Side-chain changes in a minibinder against a type III secretion system chaperone

The target is a type III secretion system chaperone from a Candidatus Competibacteraceae bacterium.

Target sequence: MSESQTLDELMIEAAELADLDEVIRVQEDRTAWLLGINDQDTVLAEWQEATRRMLFMLEIGPLPEQDRERWLREVLYYNLLWRQTGGARIALLPPEERLQLLLDVHAEQLGATQIVTVLDNLAQVAQAWRKTLNIAAEGATEQETTASSPSESPNHFIRV

Starting binder sequence: SDLDADNPIDVLKAALEVAEEFGLEQSVKDDLRKVLTGAANYPVNSTVLVLILRSVLQSFPGISVRETARVIKEIFKRLR

Structure prediction before any mutation:
Amino acid sequence: MSESQTLDELMIEAAELADLDEVIRVQEDRTAWLLGINDQDTVLAEWQEATRRMLFMLEIGPLPEQDRERWLREVLYYNLLWRQTGGARIALLPPEERLQLLLDVHAEQLGATQIVTVLDNLAQVAQAWRKTLNIAAEGATEQETTASSPSESPNHFIRV
Amino acid sequence: SDLDADNPIDVLKAALEVAEEFGLEQSVKDDLRKVLTGAANYPVNSTVLVLILRSVLQSFPGISVRETARVIKEIFKRLR
């Protein structure tokens, strides 16, 4: 279950179970895949040989221009609760400072059904964050006053 | 290849060559240049650079997930 060819078969199986639009290798050594999981979400999956973990990475969106310090603090609070998130965490992608949602799964827990669950949960958590951060296409919420803290909302946590 | 997958400027060189080969619009090349040049000021590696490439390419509605993946794949063929 840990060889590169086995990982390709696993990704293909997961894509079939989840009815994904695309599962495409993106690196020459075939250790990373781009997964189109709906019209809006693309997940990068990268195999980490040294730790034997699959790293899943989905872009949430831009860090808001207003209240940037507050939102950076909220992200850090979320990351502190790593046991509740199943190890999921949020990072900034330089230089544009676009928020990324990251989760890694050890090879011993990596199966086609688990991958489908991870992809669904990542998409749901990312959408909850986008709603909270007002990244949505409407753009009408730059003056939004207060939303509940993401750390206190079940929708922001991955269900394992 | 002389180009280092952990170096954003080397990735930029490869990305511009591939963008030309795929016939991507100038606006895509301009964004790649802007973002990857800026990335040189940060501690990045090949994983982060793949994320940057995805972020830039997916910001253009005319570039599909399939095309994004093919462009990234071709870029990394030119890197060590």

Every structure described here, and every gain, loss or tie, is a computational estimate rather than a measurement.

Variant 1. The starting binder, the first incumbent, changes A to Y at position 39 and I to K at position 52. A39 grazes target P95, and I52 rests on target L93. The predicted loss is large. Y39 finds no lasting partner, K52 keeps L93 and hydrogen-bonds to the target's P94 backbone, and binder V35 leaves target P95 and E96. A charge may suit this nonpolar patch poorly.

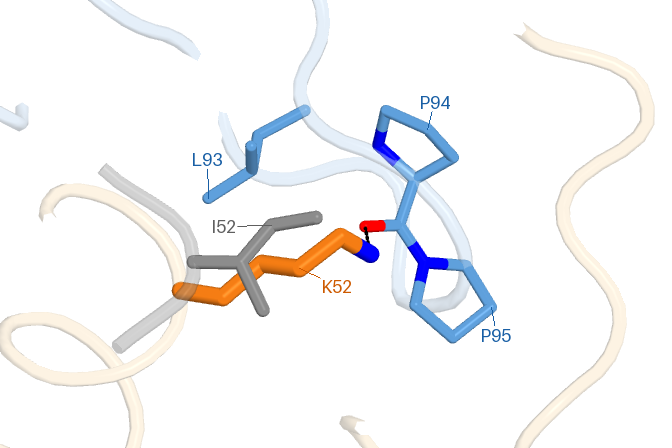
I to K at position 52, with the old side chain gray, the new one orange, and target L93, P94 and P95 blue. Here and below, any dashes link polar atoms that lie close in one sampled model; the text goes by what most predictions agree on, which may be fewer bonds.

Variant 2. The changes are R to S at position 54 and K to I at position 73. R54 hydrogen-bonds to target Q100 and the backbone of T42 and M57; K73 lies against target V26. The variant scores below the incumbent. I73 covers target I24 and V26, but S54 only brushes T42, suggesting that serine is too small for the space arginine vacates.

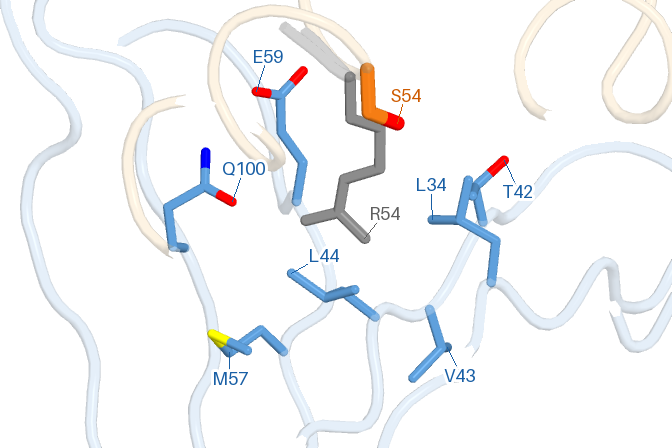
R to S at position 54, near target T42, M57 and Q100.

Variant 3. The binder takes K to Y at position 34, G to W at position 38 and R to N at position 66. K34 and G38 skim target E96 and P95, respectively, while R66 forms a salt bridge with target E22. The calculation strongly disfavors this set. The binder shifts, placing Y34 on target L81 and Q84, and W38 on target Y77, L80 and L81. The rings may draw it into a poorer orientation.

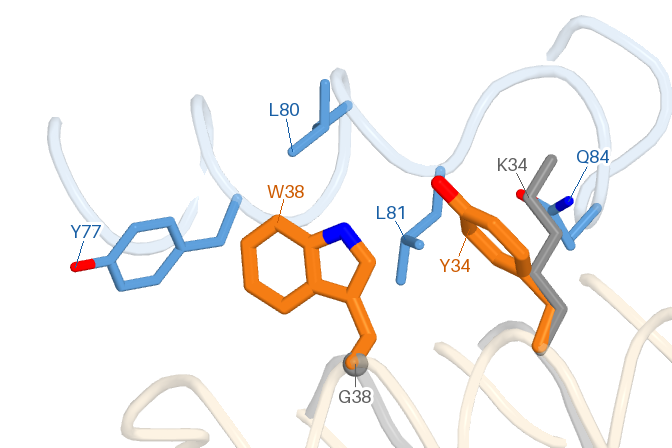
G to W at position 38 and K to Y at position 34, by target Y77, L80, L81 and Q84, with the old binder overlaid on the new pose.

Variant 4. This combines A to Q at position 39, I to P at position 52 and R to K at position 66. The old residues respectively graze target P95, rest on L93 and pair with E22. Binding is predicted to be much weaker. Q39 hydrogen-bonds to the target's P94 backbone and P52 retains L93, but K66 scarcely reaches E22 and binder V35 loses its contacts. Proline, lacking a backbone NH, probably distorts the binder's third helix.

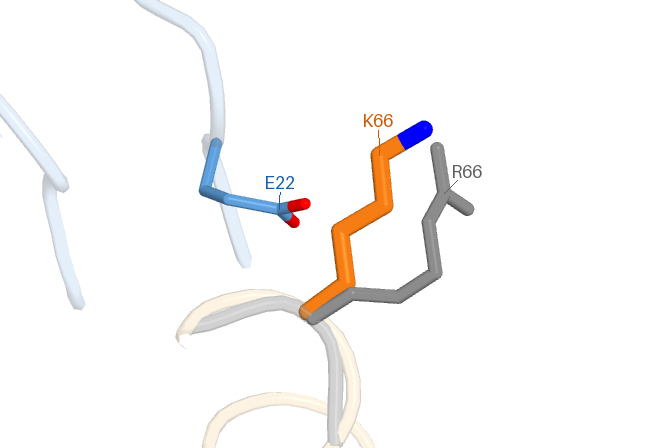
R to K at position 66, beside target E22, with the old binder superimposed on the new pose.

Variant 5. The changes are A to L at position 39, at the edge of target P95, and S to A at position 55, where serine hydrogen-bonds to target E59 and R98. A predicted loss follows. L39 settles against target P94 and P95, while A55 cannot make serine's bonds. The missing hydroxyl plausibly outweighs the added packing.

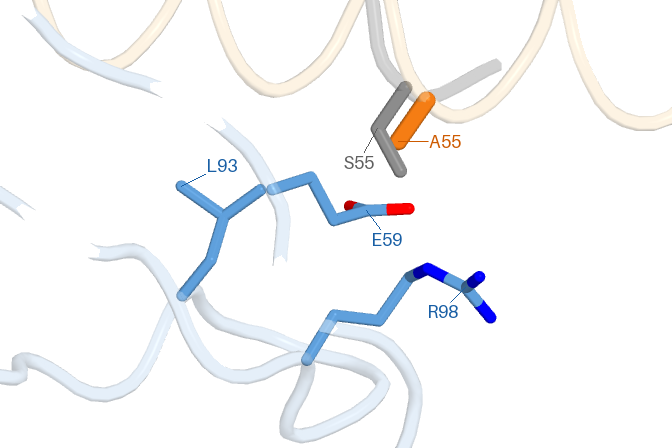
S to A at position 55, with target E59, L93 and R98.

Variant 6. The binder takes L to F at position 32, Q to G at position 58 and S to K at position 59. Q58 brushes target T42; the others have no stable contact. The variant is predicted to bind more tightly and becomes the incumbent, carrying all three changes forward. K59 forms a salt bridge with target E96 and lies along target R98. This charge pairing is a plausible cause, although F32 and G58, without steady target partners, could contribute indirectly.

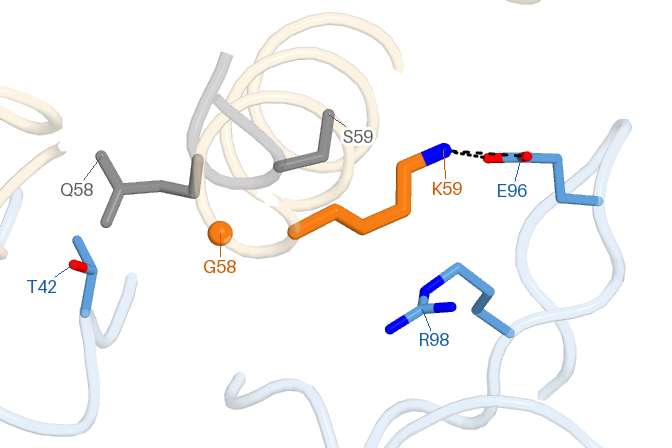
S to K at position 59 and Q to G at position 58, with target T42, E96 and R98.

Variant 7. Here Y to A at position 42 accompanies K to Y at position 59. Binder Y42 covers target P94 and P95, and K59 pairs with target E96. The result scores below the incumbent. A42 keeps only P94, and Y59 rests on target R98 without a salt bridge. Reduced coverage of the prolines may explain part of the loss.

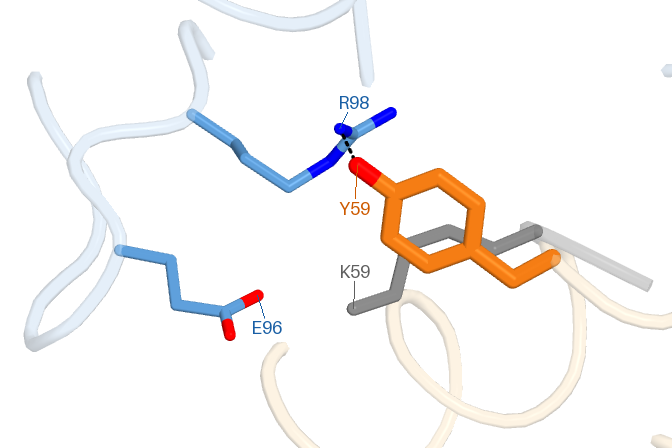
K to Y at position 59, beside target E96 and R98.

Variant 8. The changes are V to F at position 35 and S to M at position 46. V35 sits against target P95 and E96, and binder S46 hydrogen-bonds to target R30. Predicted binding is essentially unchanged, so the incumbent stays. F35 keeps the same partners, while M46 lies against target V26 and R30. These sites seem to accept bulk without rewarding it.

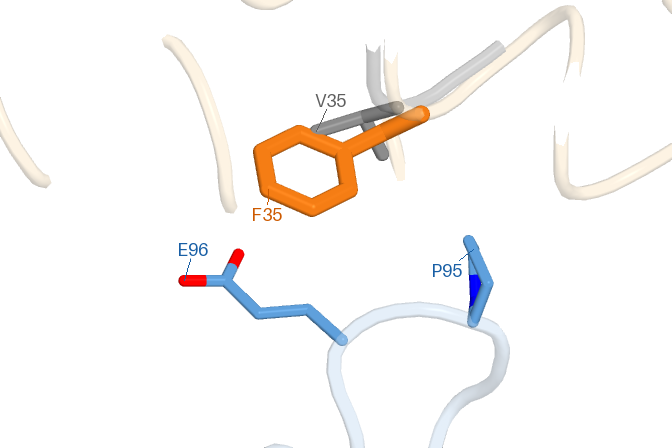
V to F at position 35, beside target P95 and E96.

Variant 9. This combines R to M at position 54, R to L at position 66 and R to A at position 70. R54 bonds to target T42, M57 and Q100, while R66 and R70 pair with target E22. The calculation disfavors the combination. M54 nestles among target L34, T42, V43 and L44, L66 leans on E22, and A70 grazes target I24. The new packing may not repay the combined loss of polar bonds.

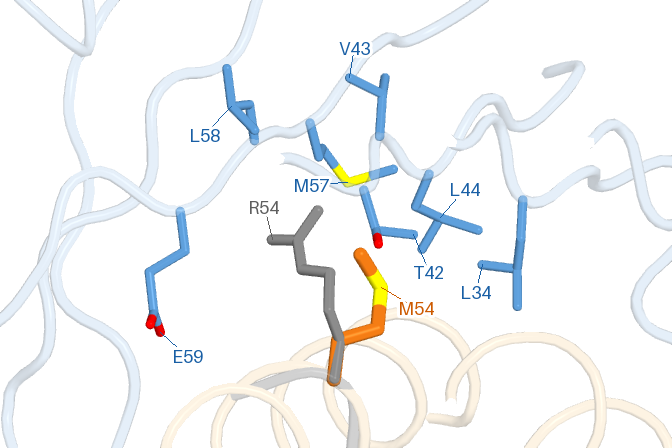
R to M at position 54, among target L34, T42, V43, L44 and M57.

Variant 10. The binder takes A to Q at position 5, K to Y at position 59 and R to H at position 70. A5 skims target R30; K59 and R70 form salt bridges with target E96 and E22, respectively. The variant scores about level with the incumbent and is not kept. Q5 hydrogen-bonds to R30 and H70 to E22, perhaps compensating for Y59, which has no lasting contact.

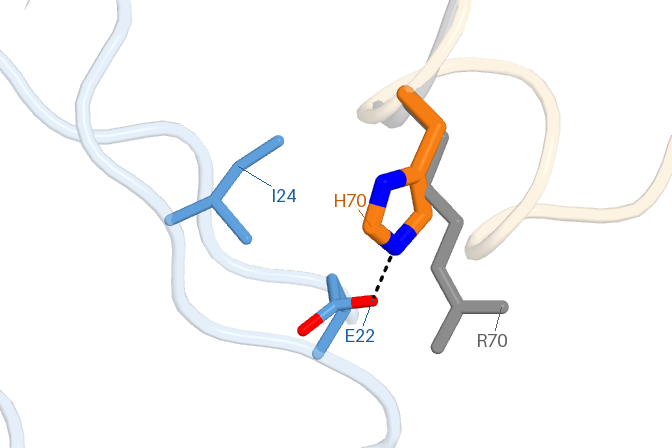
R to H at position 70, with target E22 and I24.

Variant 11. The changes are T to E at position 47, V to Y at position 65 and T to Q at position 68. T47 hydrogen-bonds to target E46 and touches M57, V65 covers target G36 and D39 through D41, and T68 grazes target T42. Weaker binding is predicted. Y65 moves toward target D21, E22 and I24, and Q68 makes only glancing contact. E47 sits near the target's equally negative E46, so repulsion probably contributes.

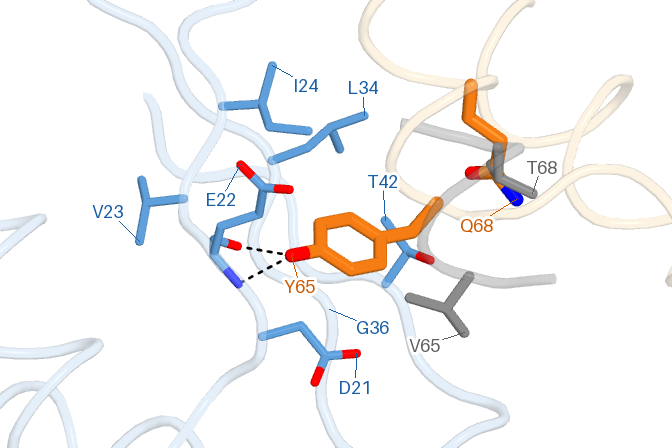
V to Y at position 65 and T to Q at position 68, near target D21, E22, I24, G36 and T42.

Variant 12. Here R to I at position 54 joins K to H at position 73. R54 bonds to target T42, M57 and Q100, and K73 rests on target I24 in this incumbent. The calculation favors the pair, and both changes enter the new incumbent. I54 fits against target L34 and T42, while H73 keeps I24 and hydrogen-bonds to the target's R25 backbone. Compact packing on these strands, the added bond, or both may make up for arginine's lost bonds.

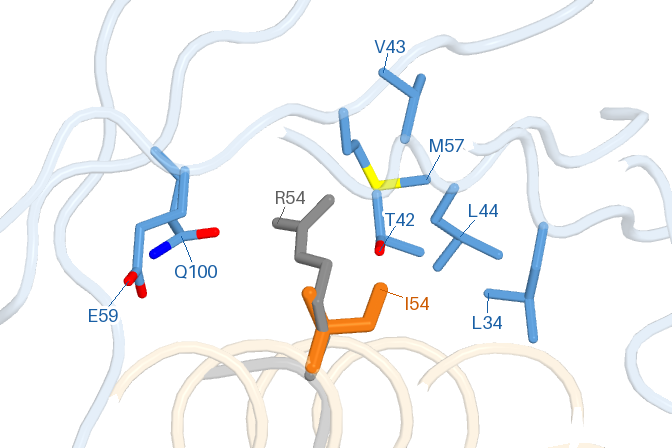
R to I at position 54, among target L34, T42, M57 and Q100.

Variant 13. The changes are V to I at position 50, which contacts target V26 and L44, and R to V at position 70, which pairs with target E22. The prediction is roughly a tie, leaving the incumbent in place. I50 additionally reaches target R30, while V70 just brushes target I24. Binder R66 takes over the E22 salt bridge, which may cushion the removal of R70.

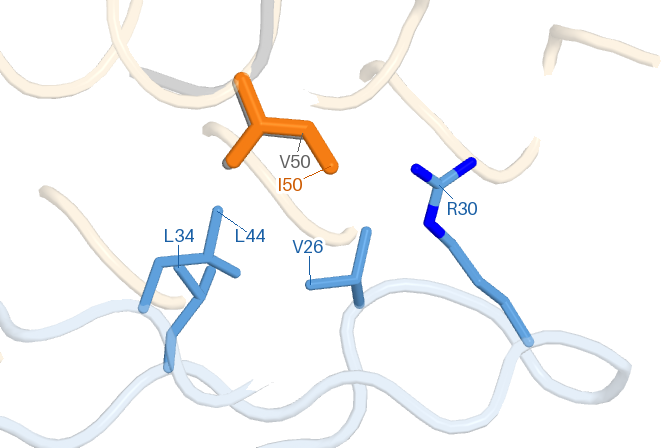
V to I at position 50, with target V26, R30, L34 and L44.

Variant 14. The binder takes I to F at position 52 and K to S at position 59. I52 rests on target L93, and K59 engages target E96 and R98. This is a predicted loss. F52 spreads across target L93, P94 and P95, but S59 has no steady partner and binder V35 leaves P95 and E96. Crowding by the ring and the missing salt bridge are both possible causes.

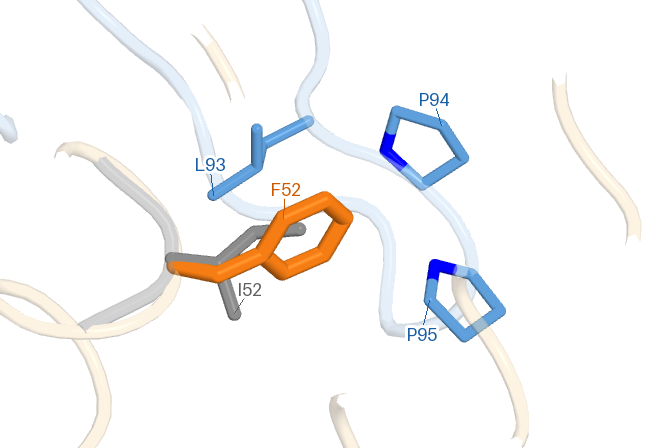
I to F at position 52, beside target L93, P94 and P95.

Variant 15. This combines S to H at position 55, K to D at position 59 and F to I at position 76. S55 bonds to target E59 and R98, K59 pairs with target E96, and F76 covers target V26 and Q27. The variant scores far below the incumbent. H55 keeps R98 but loses E59, D59 pairs with R98, and I76 drops a backbone hydrogen bond to Q27. Despite its salt bridge, aspartate may fit poorly near the target's glutamates.

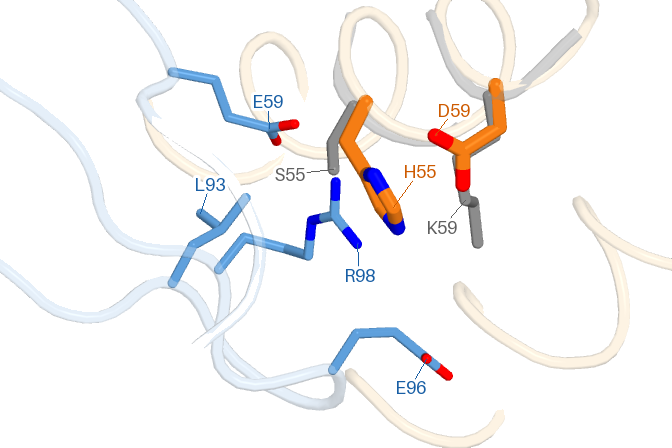
S to H at position 55 and K to D at position 59, with target E59, L93, E96 and R98.

Variant 16. The change is R to K at both positions 66 and 70. R66 hydrogen-bonds to the target's D21 backbone, and R70 pairs with target E22. The calculation finds little difference, and the incumbent stands. K66 only skims D21 and E22, and K70 holds no contact, suggesting that these arginine bonds add little here, perhaps because water competes for them.

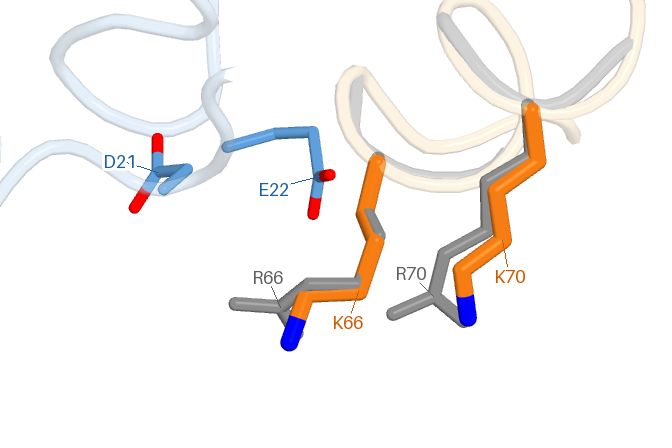
R to K at positions 66 and 70, beside target D21 and E22.

Variant 17. The changes are L to V at position 53, which has no stable target partner, and H to K at position 73, which touches target I24 and bonds to the R25 backbone. The variant is predicted to bind more weakly. K73 keeps that bond but trades I24 for target V26, and V53 still lacks a partner. Histidine may fit better, or the smaller valine may loosen the binder's own packing; the contacts do not settle which.

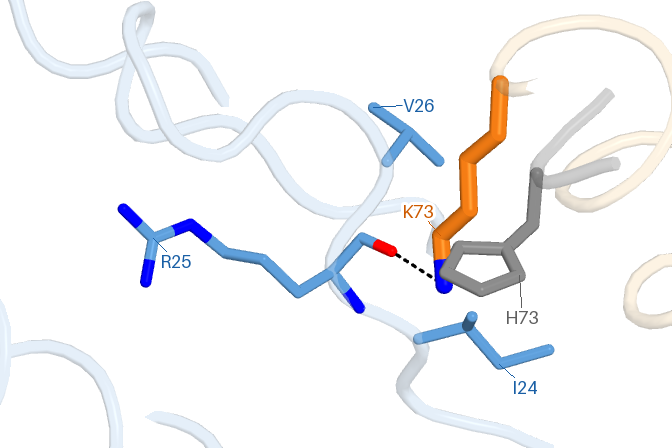
H to K at position 73, with target I24, R25 and V26.

Variant 18. The binder takes S to W at position 46, I to M at position 54 and F to H at position 76. S46 bonds to target R30, I54 meets target L34 and T42, and F76 covers target V26 and Q27. The set is disfavored by the calculation. W46 bonds to Q27 instead, M54 adds target L44, and H76 loses V26 and the backbone bond to Q27. Binder V50 also leaves V26, so uncovering that valine may be costly.

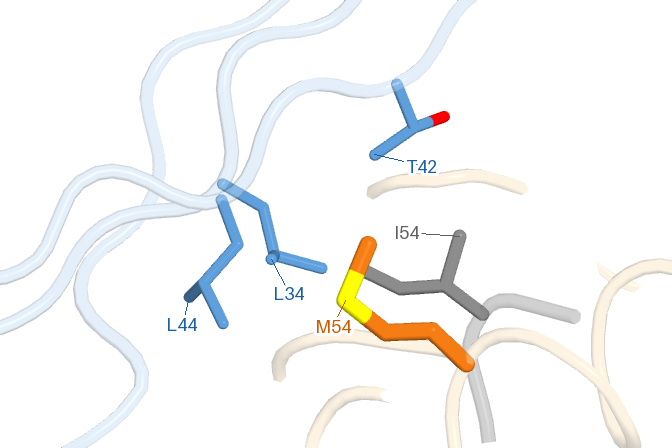
I to M at position 54, among target L34, T42 and L44.

The best design overall is variant 12, which is predicted to bind far more tightly than the start. It carries L to F at position 32, R to I at position 54, Q to G at position 58, S to K at position 59 and K to H at position 73.

Final binder sequence: SDLDADNPIDVLKAALEVAEEFGLEQSVKDDFRKVLTGAANYPVNSTVLVLILISVLGKFPGISVRETARVIHEIFKRLR

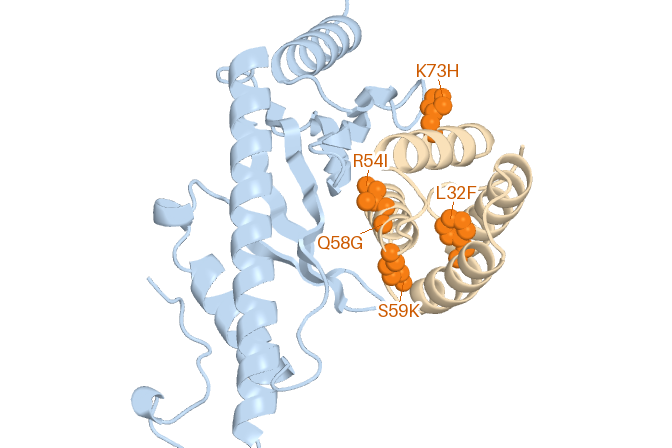
The final complex, with the target pale blue, the binder pale orange and side chains that differ from the start as orange spheres.

Because changes always come in groups, preferences at single positions are inferences. The predictions favor a largely nonpolar face on the binder's third and fourth helices, laid across the target's strands. Binder V50, L51, I52 and I54 supply medium aliphatic side chains for target V26, L34, L44, M57 and L93. Binder V65, A69 and I72 extend that surface, with histidine favored at 73 beside target I24 and R25, and phenylalanine at 76 over target V26 and Q27. Binder V35 and Y42 cover the target's P94 to E96 loop.

Around this face, the predictions favor small hydroxyl side chains at binder positions 47 (for target E46) and 55 (for target E59 and R98), and lysine at 59 (for target E96). Binder position 70 is permissive, and 35, 50 and 66 accept some substitution. The disfavored designs suggest avoiding acids at binder positions 47 and 59, lysine, proline or a large ring at 52, very small side chains at 42 and 54, and paired aromatics at 34 and 38 that may pull the binder out of place.